# Editing an antibody Fv against a phage tail assembly chaperone

The starting design was an antibody Fv modelled across a helix and neighbouring strands of its target, a phage tail assembly chaperone protein. Nothing here was measured; every structure and outcome was predicted.

Target: MPIAYTWQFDSLDVFPTYQTVTDAVESMHWRLTADDGLGHQAQAYGEQKTGPIDVNDFIPYDDLTLADVQGWCETQMGPDLDAVKAVLVGQINEQISPTVVSLPPPW

Starting design: VH: QVQLVESGAEVKKPGSSVKVSCKASGGLQGDQIFSWVRQAPGQGPEWMGGIIPINDYTKYAPKFQGRVTITADDFAGTVYMELSSLRSEDTAMYYCAKDLGVFFPFNFDVWGKGTTVTVSS VL: QSVLTQPPSVSAAPGQKVTISCSGSSSNLRNGRVSWYQQLPGTAPKLLIYDNNQRPSGIPDRFSGSKSGTSATLGITGLQTGDEADYYCGTTDFSGSRRLVFGGGTKLTVL

Predicted starting complex, target first:
Amino acid sequence: MPIAYTWQFDSLDVFPTYQTVTDAVESMHWRLTADDGLGHQAQAYGEQKTGPIDVNDFIPYDDLTLADVQGWCETQMGPDLDAVKAVLVGQINEQISPTVVSLPPPW
Amino acid sequence: QVQLVESGAEVKKPGSSVKVSCKASGGLQGDQIFSWVRQAPGQGPEWMGGIIPINDYTKYAPKFQGRVTITADDFAGTVYMELSSLRSEDTAMYYCAKDLGVFFPFNFDVWGKGTTVTVSS
Amino acid sequence: QSVLTQPPSVSAAPGQKVTISCSGSSSNLRNGRVSWYQQLPGTAPKLLIYDNNQRPSGIPDRFSGSKSGTSATLGITGLQTGDEADYYCGTTDFSGSRRLVFGGGTKLTVL
């Protein structure tokens, strides 16, 4: 089964006033959950800045969707996203086949 | 209860290199992230860089970019830090540390006891 | 010249409360999560607080943290002589590639 990835955002940090716009998102507090569909999950979280804010291509805060913010976050993370996913897959694989297990004494 | 053990103290001449090892009890596991932090006498800690051993992903602080190399050996259960072109300012205690989180949240919940690198002529 | 600014020292009597401040900037503490470390003489740092206000297992609830804007605070109540140590704040800096930055430290004296 392919790994399914789900984004959540705990909060968004905004400039209350930025040039001509209000509540412009400057950073995103993200969570990413990996799920193999077989009972194993792993989660990462972090902070990601939005990068330069273009007031001429602006989405008002109340109109933002998960897809909008996810797109910004993925774009700004770049190669870091692949690294996050690799760690999440590693955590799932460790649940399936632990490197170290505890056994009772054989007597 | 992961424990981290750095290699022994070293005395080096300016212009040389040092490679410090950090052995993790129980080996390197897929959920581990390691960093190297140094602390010069009388100063605060200074993050040098870190590694995610599962895919050899590294990040380096800009101050050390080009002089530091961090690697991992899964079979040895060991993370390494090599610092080149040593100067007297590199004299410090060097720690390895394990991050609590999944991707460099920089919450170091396990630290080695540290090892001294002294650079003198 | 640390990226994060802490008072060089604080002191209080046993049983009292003390706070230790950490001042940063819009390139780090405003958006980054703060961590706090205790360093007893001759030892490695020990994590006290992560994610602004979370305590790792084994850290008593008399240690607390908060963050607002570009400032963070470590609070210690019920001071004990064993709390005498150096305390460091740390956070993520975003002014270039993500990196950890630390404060210069605060020496706590329990008198």
């Amino acid at each position: 089964m392919p790994i399914a990835y789900t984004w959540q955002f705990d909060s968004l940090d905004v400039f209350p006033t930025y040039q001509t716009v209000t509540d412009a998102v400057e950073s995103m507090h993200w969570r990413l959950t990996a799920d193999d569909g077989l009972g194993h999950q792993a989660q990462a979280y972090g902070e990601q800045k939005t990068g330069p804010i273009d007031v001429n291509d602006f989405i008002p805060y109340d109109d933002l969707t998960l897809a909008d913010v996810q797109g910004w976050c993925e774009t700004q993370m770049g190669p870091d996203l692949d690294a996050v996913k690799a760690v999440l897959v590693g955590q799932i694989n460790e649940q399936i086949s632990p490197t170290v297990v505890s056994l009772p004494p054989p007597w | 209860q992961v424990q981290l053990v750095e290699s022994g103290a070293e005395v080096k001449k300016p212009g040389s290199s040092v490679k410090v090892s950090c052995k993790a009890s129980g080996g390197l596991q897929g959920d581990q992230i390691f960093s190297w932090v140094r602390q010069a006498p009388g100063q605060g800690p200074e993050w040098m860089g870190g590694i995610i051993p599962i895919n050899d992903y590294t990040k380096y602080a800009p101050k050390f970019q080009g002089r530091v190399t961090i690697t991992a050996d899964d079979f040895a259960g060991t993370v390494y830090m090599e610092l080149s072109s040593l100067r007297s300012e590199d004299t410090a205690m060097y720690y390895c540390a394990k991050d609590l989180g999944v991707f460099f949240p920089f919450n170091f919940d396990v630290w080695g006891k540290g090892t001294t690198v002294t650079v003198s002529s | 010249q640390s990226v994060l600014t802490q008072p060089p020292s604080v002191s209080a009597a046993p049983g009292q409360k003390v706070t230790i401040s950490c001042s940063g900037s819009s390139s780090n503490l405003r958006n980054g999560r703060v961590s706090w470390y205790q360093q007893l003489p001759g030892t490695a740092p020990k994590l006290l607080i992560y994610d602004n206000n979370q305590r790792p297992s084994g850290i008593p609830d008399r240690f607390s943290g908060s963050k607002s804007g570009t400032s963070a605070t470590l609070g210690i109540t019920g001071l004990q002589t064993g709390d005498e140590a150096d305390y460091y704040c740390g956070t993520t800096d975003f002014s270039g590639s993500r990196r950890l930055v630390f404060g210069g430290g605060t020496k706590l004296t329990v008198l």

VH lay mainly along the helix, covering target Ala83, Val84, Ala86 and Val87 and making polar contacts with Asp80. VL faced the strands, around target Asp13, Glu26, Tyr45, Glu47 and Lys49. Numbering is sequential along each chain. Each trial edited the best design so far, called the incumbent.

## Trial 1: VH N55Y, Y57W; VL S26I, N31S

VH Asn55 grazed the helix, and Tyr57 hydrogen-bonded to target Asp80. VL Ser26 and Asn31 bonded to target Lys49, the asparagine also reaching target Asp13 and Glu26.

The edits rendered the modelled binder far less sticky. No reliable pose emerged to explain why, and the starting design stayed.

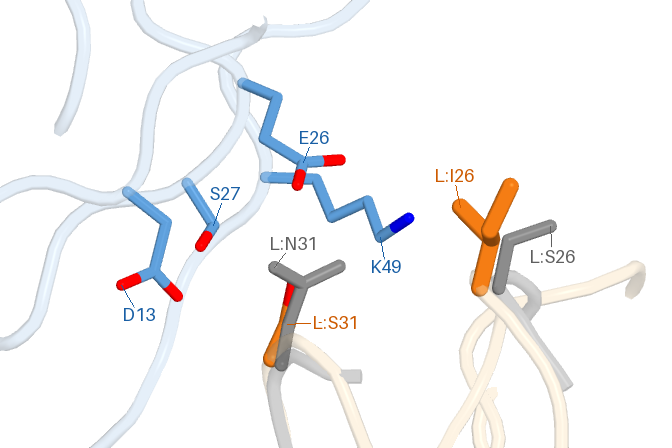
VL N31S and S26I overlaid on the incumbent's pose, with old side chains gray, new ones orange, and target Asp13, Glu26 and Lys49 blue. Dashes in these pictures mark polar contacts in a single prediction; the text goes by what most predictions agree on, which may be fewer bonds.

## Trial 2: VH N55T, K59E, V102A; VL R30L

VH Asn55 skimmed the helix, while Val102 touched target Ala44 and Val87. VH Lys59 and VL Arg30 formed salt bridges with target Asp80 and Glu26, respectively.

This variant was predicted to bind much less strongly and was dropped. Its placement was uncertain, but removing both positive charges and putting glutamate near an aspartate plausibly hurt.

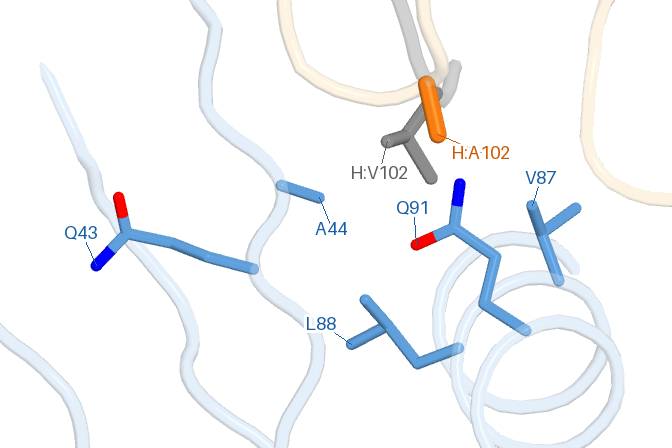
VH V102A overlaid near target Ala44, Val87 and Leu88.

## Trial 3: VH F103Y; VL R33T, D51L, F94Y

VH Phe103 rested against target Asp80, Ala83 and Val84. VL Arg33 and Phe94 contacted target Glu47, and VL Asp51 hydrogen-bonded to target Tyr45.

Predicted binding was severely impaired, so the incumbent remained. Leucine's side chain cannot hydrogen-bond, but without a dependable pose that was only one possible cause.

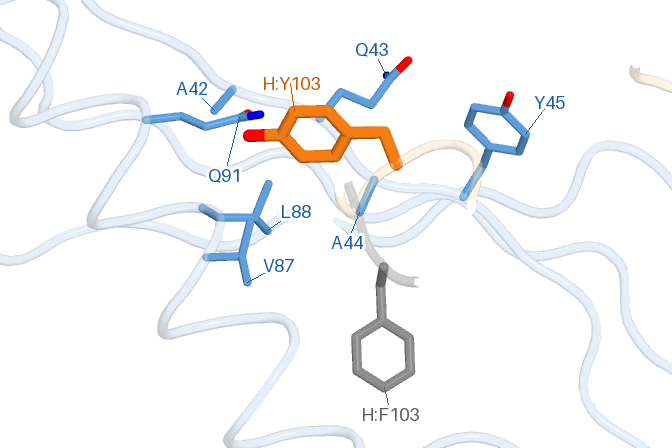
VH F103Y overlaid near target Ala44, Tyr45 and Val87.

## Trial 4: VH Y57A; VL S26T, R30L, R33S

VH Tyr57 engaged target Asp80. VL Ser26, Arg30 and Arg33 held target Lys49, Glu26 and Glu47, respectively.

If these edits were introduced, binding was expected to weaken sharply, so they were discarded. No clear pose formed, perhaps because several polar anchors vanished together.

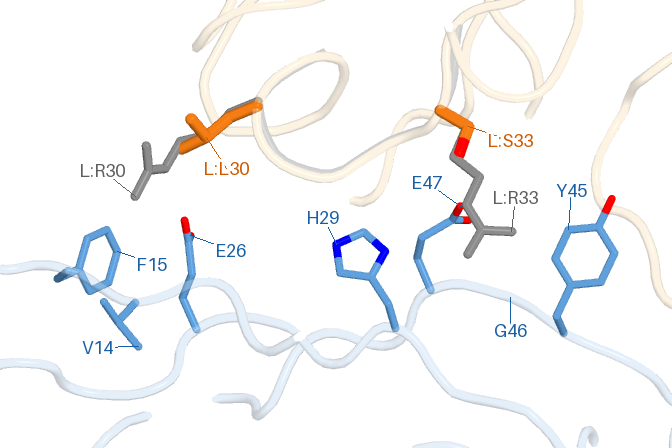
VL R33S and R30L overlaid near target Glu26, Tyr45 and Glu47.

## Trial 5: VL R33F, F94Y

VL Arg33 lay against target Tyr45 and salt-bridged Glu47. VL Phe94 touched target Glu47 and Lys49.

The pair made the modelled binder stickier and entered the incumbent. VL Phe33 settled against target Gly46 and Glu47, while VL Tyr94 hydrogen-bonded to that glutamate and still touched target Lys49. The added hydroxyl may have offset the lost salt bridge, though neither edit was tested alone.

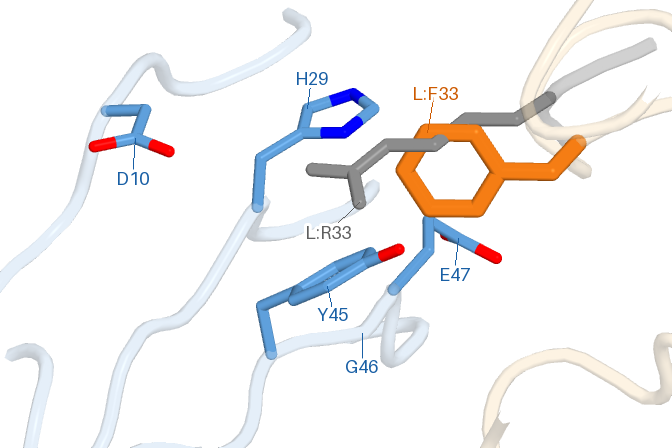
VL R33F near target Tyr45, Gly46 and Glu47.

## Trial 6: VH Q29L, I33V, N55S; VL N31S

VH Gln29 and Asn55 made glancing contacts, and Ile33 now touched target Val87. VL Asn31 hydrogen-bonded to target Asp13, Glu26 and Lys49.

The variant was predicted to bind less strongly and was set aside. VL Ser31 traded those bonds for a backbone hydrogen bond with target His29, VH Val33 made no stable contact, and VH Lys59 lost its salt bridge. The losses apparently outweighed new contacts with target Gln91 and Thr99.

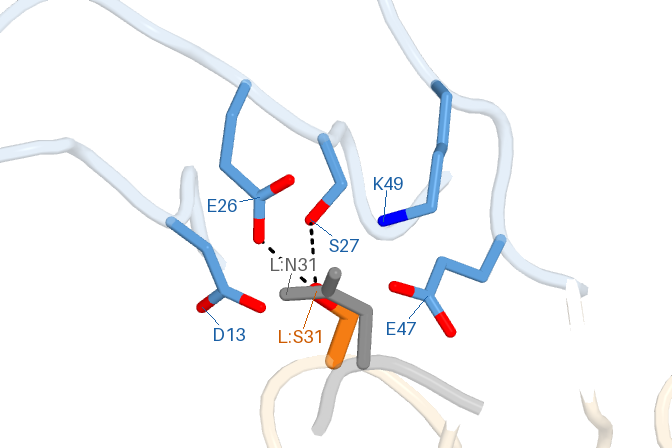
VL N31S near target Asp13, Glu26 and Lys49.

## Trial 7: VH Y57W; VL R30L

VH Tyr57 covered target Pro79, Asp80 and Ala83. VL Arg30 touched target Phe15 and paired with Glu26.

Computed binding was greatly impaired, and neither edit was kept. The pose was unresolved; tryptophan lacks tyrosine's hydroxyl and leucine lacks arginine's charge, so either could have cost a polar contact.

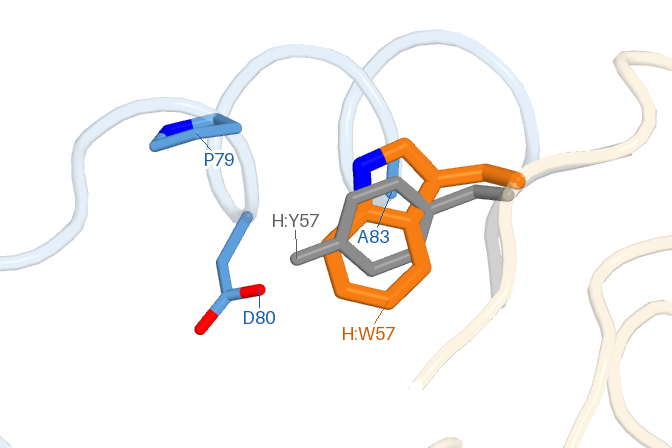
VH Y57W overlaid near target Pro79, Asp80 and Ala83.

## Trial 8: VH Q29T, I54M, V102L; VL F33L

VH Gln29 brushed target Thr99, VH Ile54 met target Ala86, and VH Val102 nestled among target Ala44, Val84 and Val87. VL Phe33 covered target Gly46 and Glu47.

With these edits, binding was expected to weaken greatly, and the incumbent stood. Crowding by the longer VH Leu102 was conceivable, but no trustworthy pose supported an explanation.

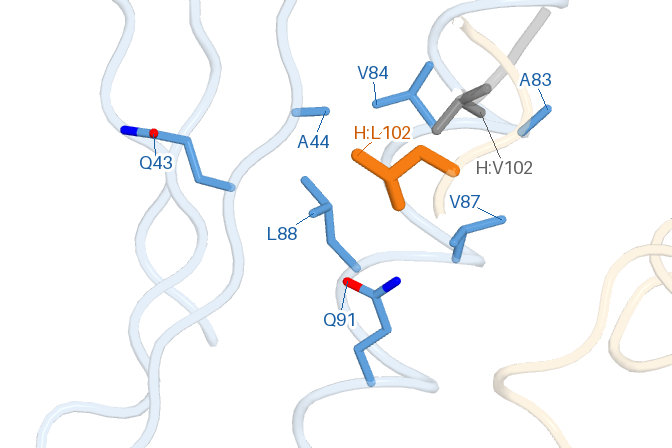
VH V102L near target Ala44, Val84 and Val87.

## Trial 9: VH I52S; VL F33L, Y94F, R98T

VH Ile52 touched target Ala83 and Val87. VL Phe33 and Tyr94 engaged target Glu47, while VL Arg98 grazed target Asp80.

The edits left the modelled binder far less sticky and were rejected. With no settled pose, lost nonpolar packing and the missing tyrosine hydroxyl remained only suspects.

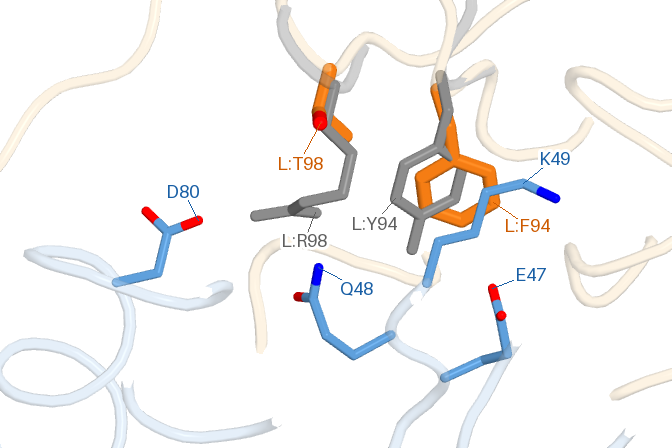
VL Y94F and R98T overlaid near target Glu47, Lys49 and Asp80.

## Trial 10: VH I52V, Y57W

Both original residues touched target Ala83, with VH Ile52 also reaching target Val87 and VH Tyr57 bonding to target Asp80.

This variant was expected to bind far less strongly and was abandoned. It could not be placed reliably; a shorter aliphatic side chain and a bulkier ring may have fitted the helix poorly.

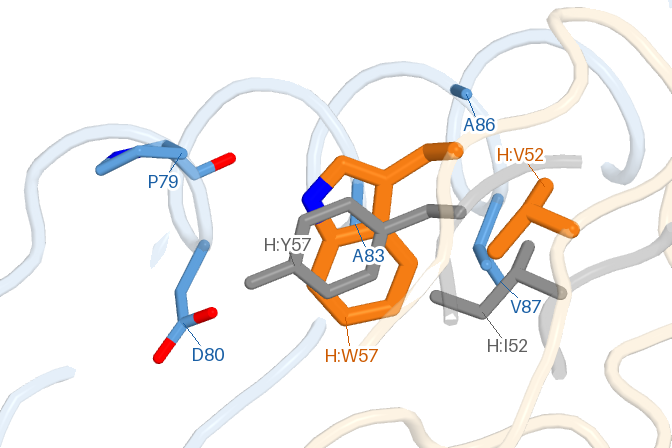
VH Y57W and I52V near target Asp80, Ala83 and Val87.

## Trial 11: VH I52F, Y57F; VL Y50D, Y94N

VH Ile52 and Tyr57 sat on the helix. VL Tyr50, a framework residue, skimmed target Tyr45, and VL Tyr94 bonded to target Glu47.

Predicted binding was badly impaired, leaving the incumbent unchanged. No convincing pose emerged, but removing the hydroxyls near target Asp80 and Glu47 may have contributed.

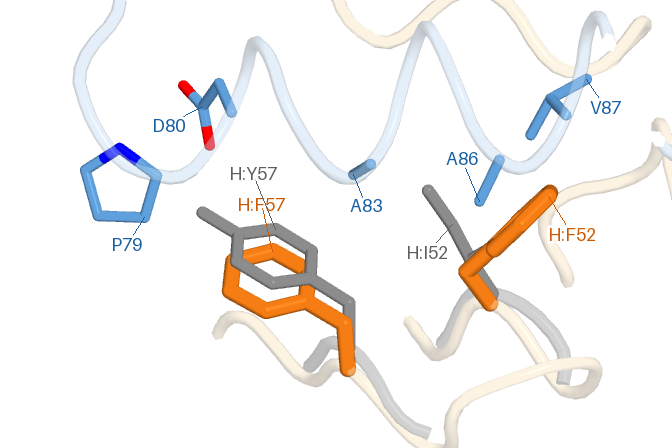
VH Y57F and I52F overlaid near target Asp80, Ala83 and Val87.

## Trial 12: VL D51M, R98N

VL Asp51 hydrogen-bonded to target Tyr45, whereas VL Arg98 scarcely reached target Asp80.

If both were replaced, binding was predicted to weaken drastically, so the original residues were retained. Although the variant's pose was uncertain, methionine's inability to replace aspartate as a strong hydrogen-bond acceptor offered a plausible reason.

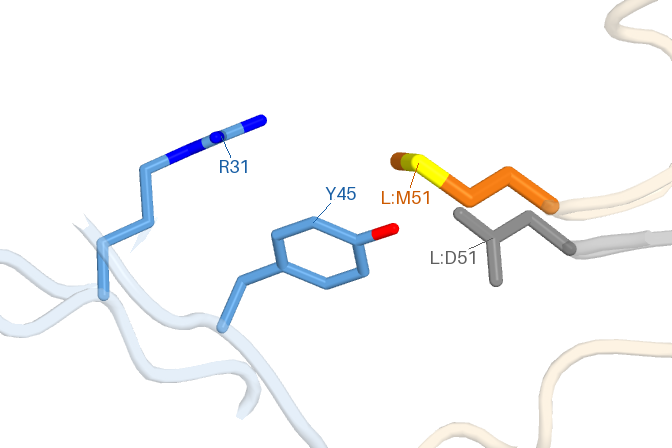
VL D51M near target Arg31 and Tyr45.

## Trial 13: VH P105N; VL G32A

VH Pro105 leaned on target Tyr45, and VL Gly32 brushed target Glu47.

These edits rendered the binder stickier in the prediction and were carried forward. VH Asn105 hydrogen-bonded to the backbone of target Tyr45, while VL Ala32 remained marginal. Some packing shifted elsewhere. The new bond, impossible for proline's side chain, may have helped, although the edits were not separated.

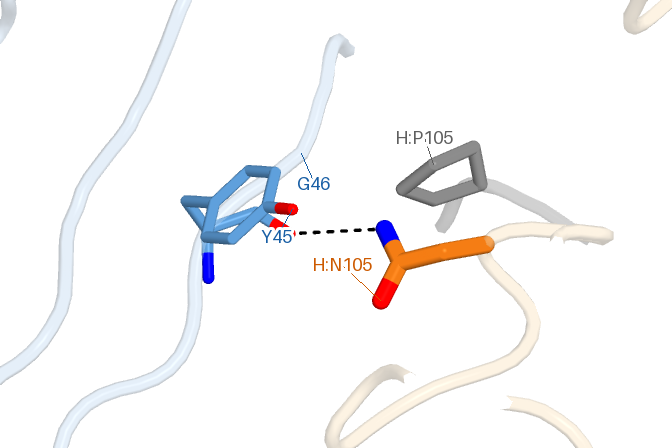
VH P105N near target Tyr45 and Gly46.

## Trial 14: VH F103Y, N105D; VL N31K, Y94F

VH Phe103 touched target Asp80 and Val84. VH Asn105 bonded to target Tyr45, VL Asn31 to target Asp13, Glu26 and Lys49, and VL Tyr94 to target Glu47.

The variant was predicted to bind much more weakly and was discarded. Several hydrogen-bonding groups changed at once, a possible cause that the unresolved pose could not confirm.

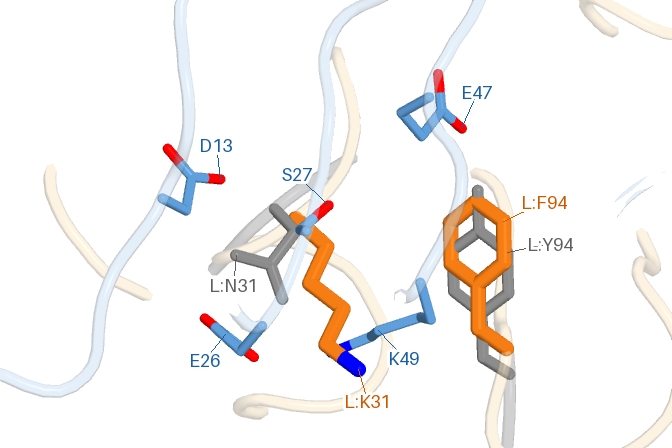
VL N31K and Y94F overlaid near target Glu26, Glu47 and Lys49.

## Trial 15: VH D31Y, V102P, N105S; VL N31S

VH Asp31 touched target Gln91, and VH Val102 met target Ala44, Val87 and Leu88. VH Asn105 and VL Asn31 hydrogen-bonded to the strands.

Predicted binding improved, giving a new incumbent. VH Tyr31 spread over target Val87, Gly90, Gln91 and Glu94. VH Pro102 kept only target Ala44, and both serines lost their predecessors' bonds. Broader aromatic packing on the helix may have outweighed those losses, so the serines were not necessarily helpful themselves.

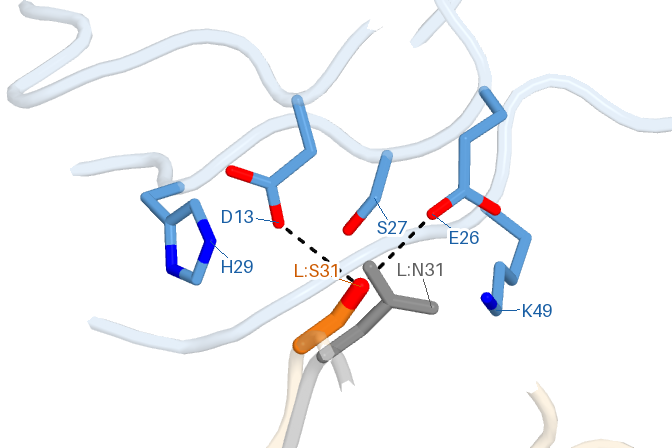
VL N31S near target Asp13, Glu26, His29 and Lys49.

## Trial 16: VH G30K, I33V, S105N, F108L

VH Gly30, Ile33, Ser105 and Phe108 had no lasting contact with the target.

With these edits introduced, binding was expected to improve, and all were kept. Among the new residues, only VH Asn105 engaged the target, restoring the bond to the backbone of target Tyr45. That plausibly helped, though indirect effects of the other edits could not be excluded.

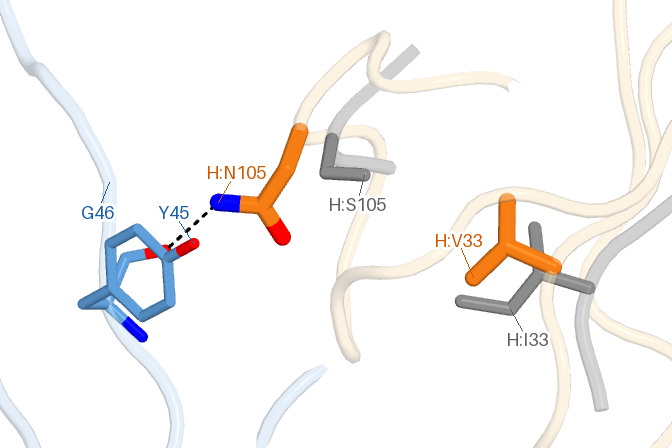
VH S105N and I33V with target Tyr45 and Gly46.

## The resulting design

Trial 16 produced the overall best design, predicted to bind far more strongly than the start. It carried VH G30K, D31Y, I33V, V102P, P105N and F108L, with VL N31S, G32A, R33F and F94Y.

Final design: VH: QVQLVESGAEVKKPGSSVKVSCKASGGLQKYQVFSWVRQAPGQGPEWMGGIIPINDYTKYAPKFQGRVTITADDFAGTVYMELSSLRSEDTAMYYCAKDLGPFFNFNLDVWGKGTTVTVSS VL: QSVLTQPPSVSAAPGQKVTISCSGSSSNLRSAFVSWYQQLPGTAPKLLIYDNNQRPSGIPDRFSGSKSGTSATLGITGLQTGDEADYYCGTTDYSGSRRLVFGGGTKLTVL

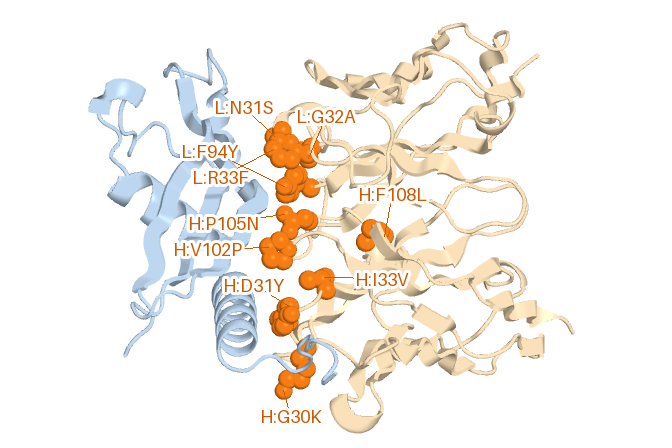
The final complex, with the target pale blue, the binder pale orange and side chains differing from the start as orange spheres.

## What the target wanted

Along the helix, the predictions favored aromatic side chains at VH 31 and 103, isoleucines at VH 52 and 54, and VH Tyr57 and Lys59 as polar partners for target Asp80. On the strands, they favored hydrogen bonds from VH Asn105 and VL Asp51 to target Tyr45 and from VL Tyr94 to target Glu47, plus a positive VL Arg30 opposite target Glu26. Compact valine or proline suited VH 102, and phenylalanine suited VL 33.

The predictions argued against replacing VH Ile52, Tyr57 or Phe103, or VL Arg30 or Asp51, and against an acidic residue at VH 59. Every such variant fared far worse, but each carried other edits too, so these warnings applied most firmly to the combinations tried.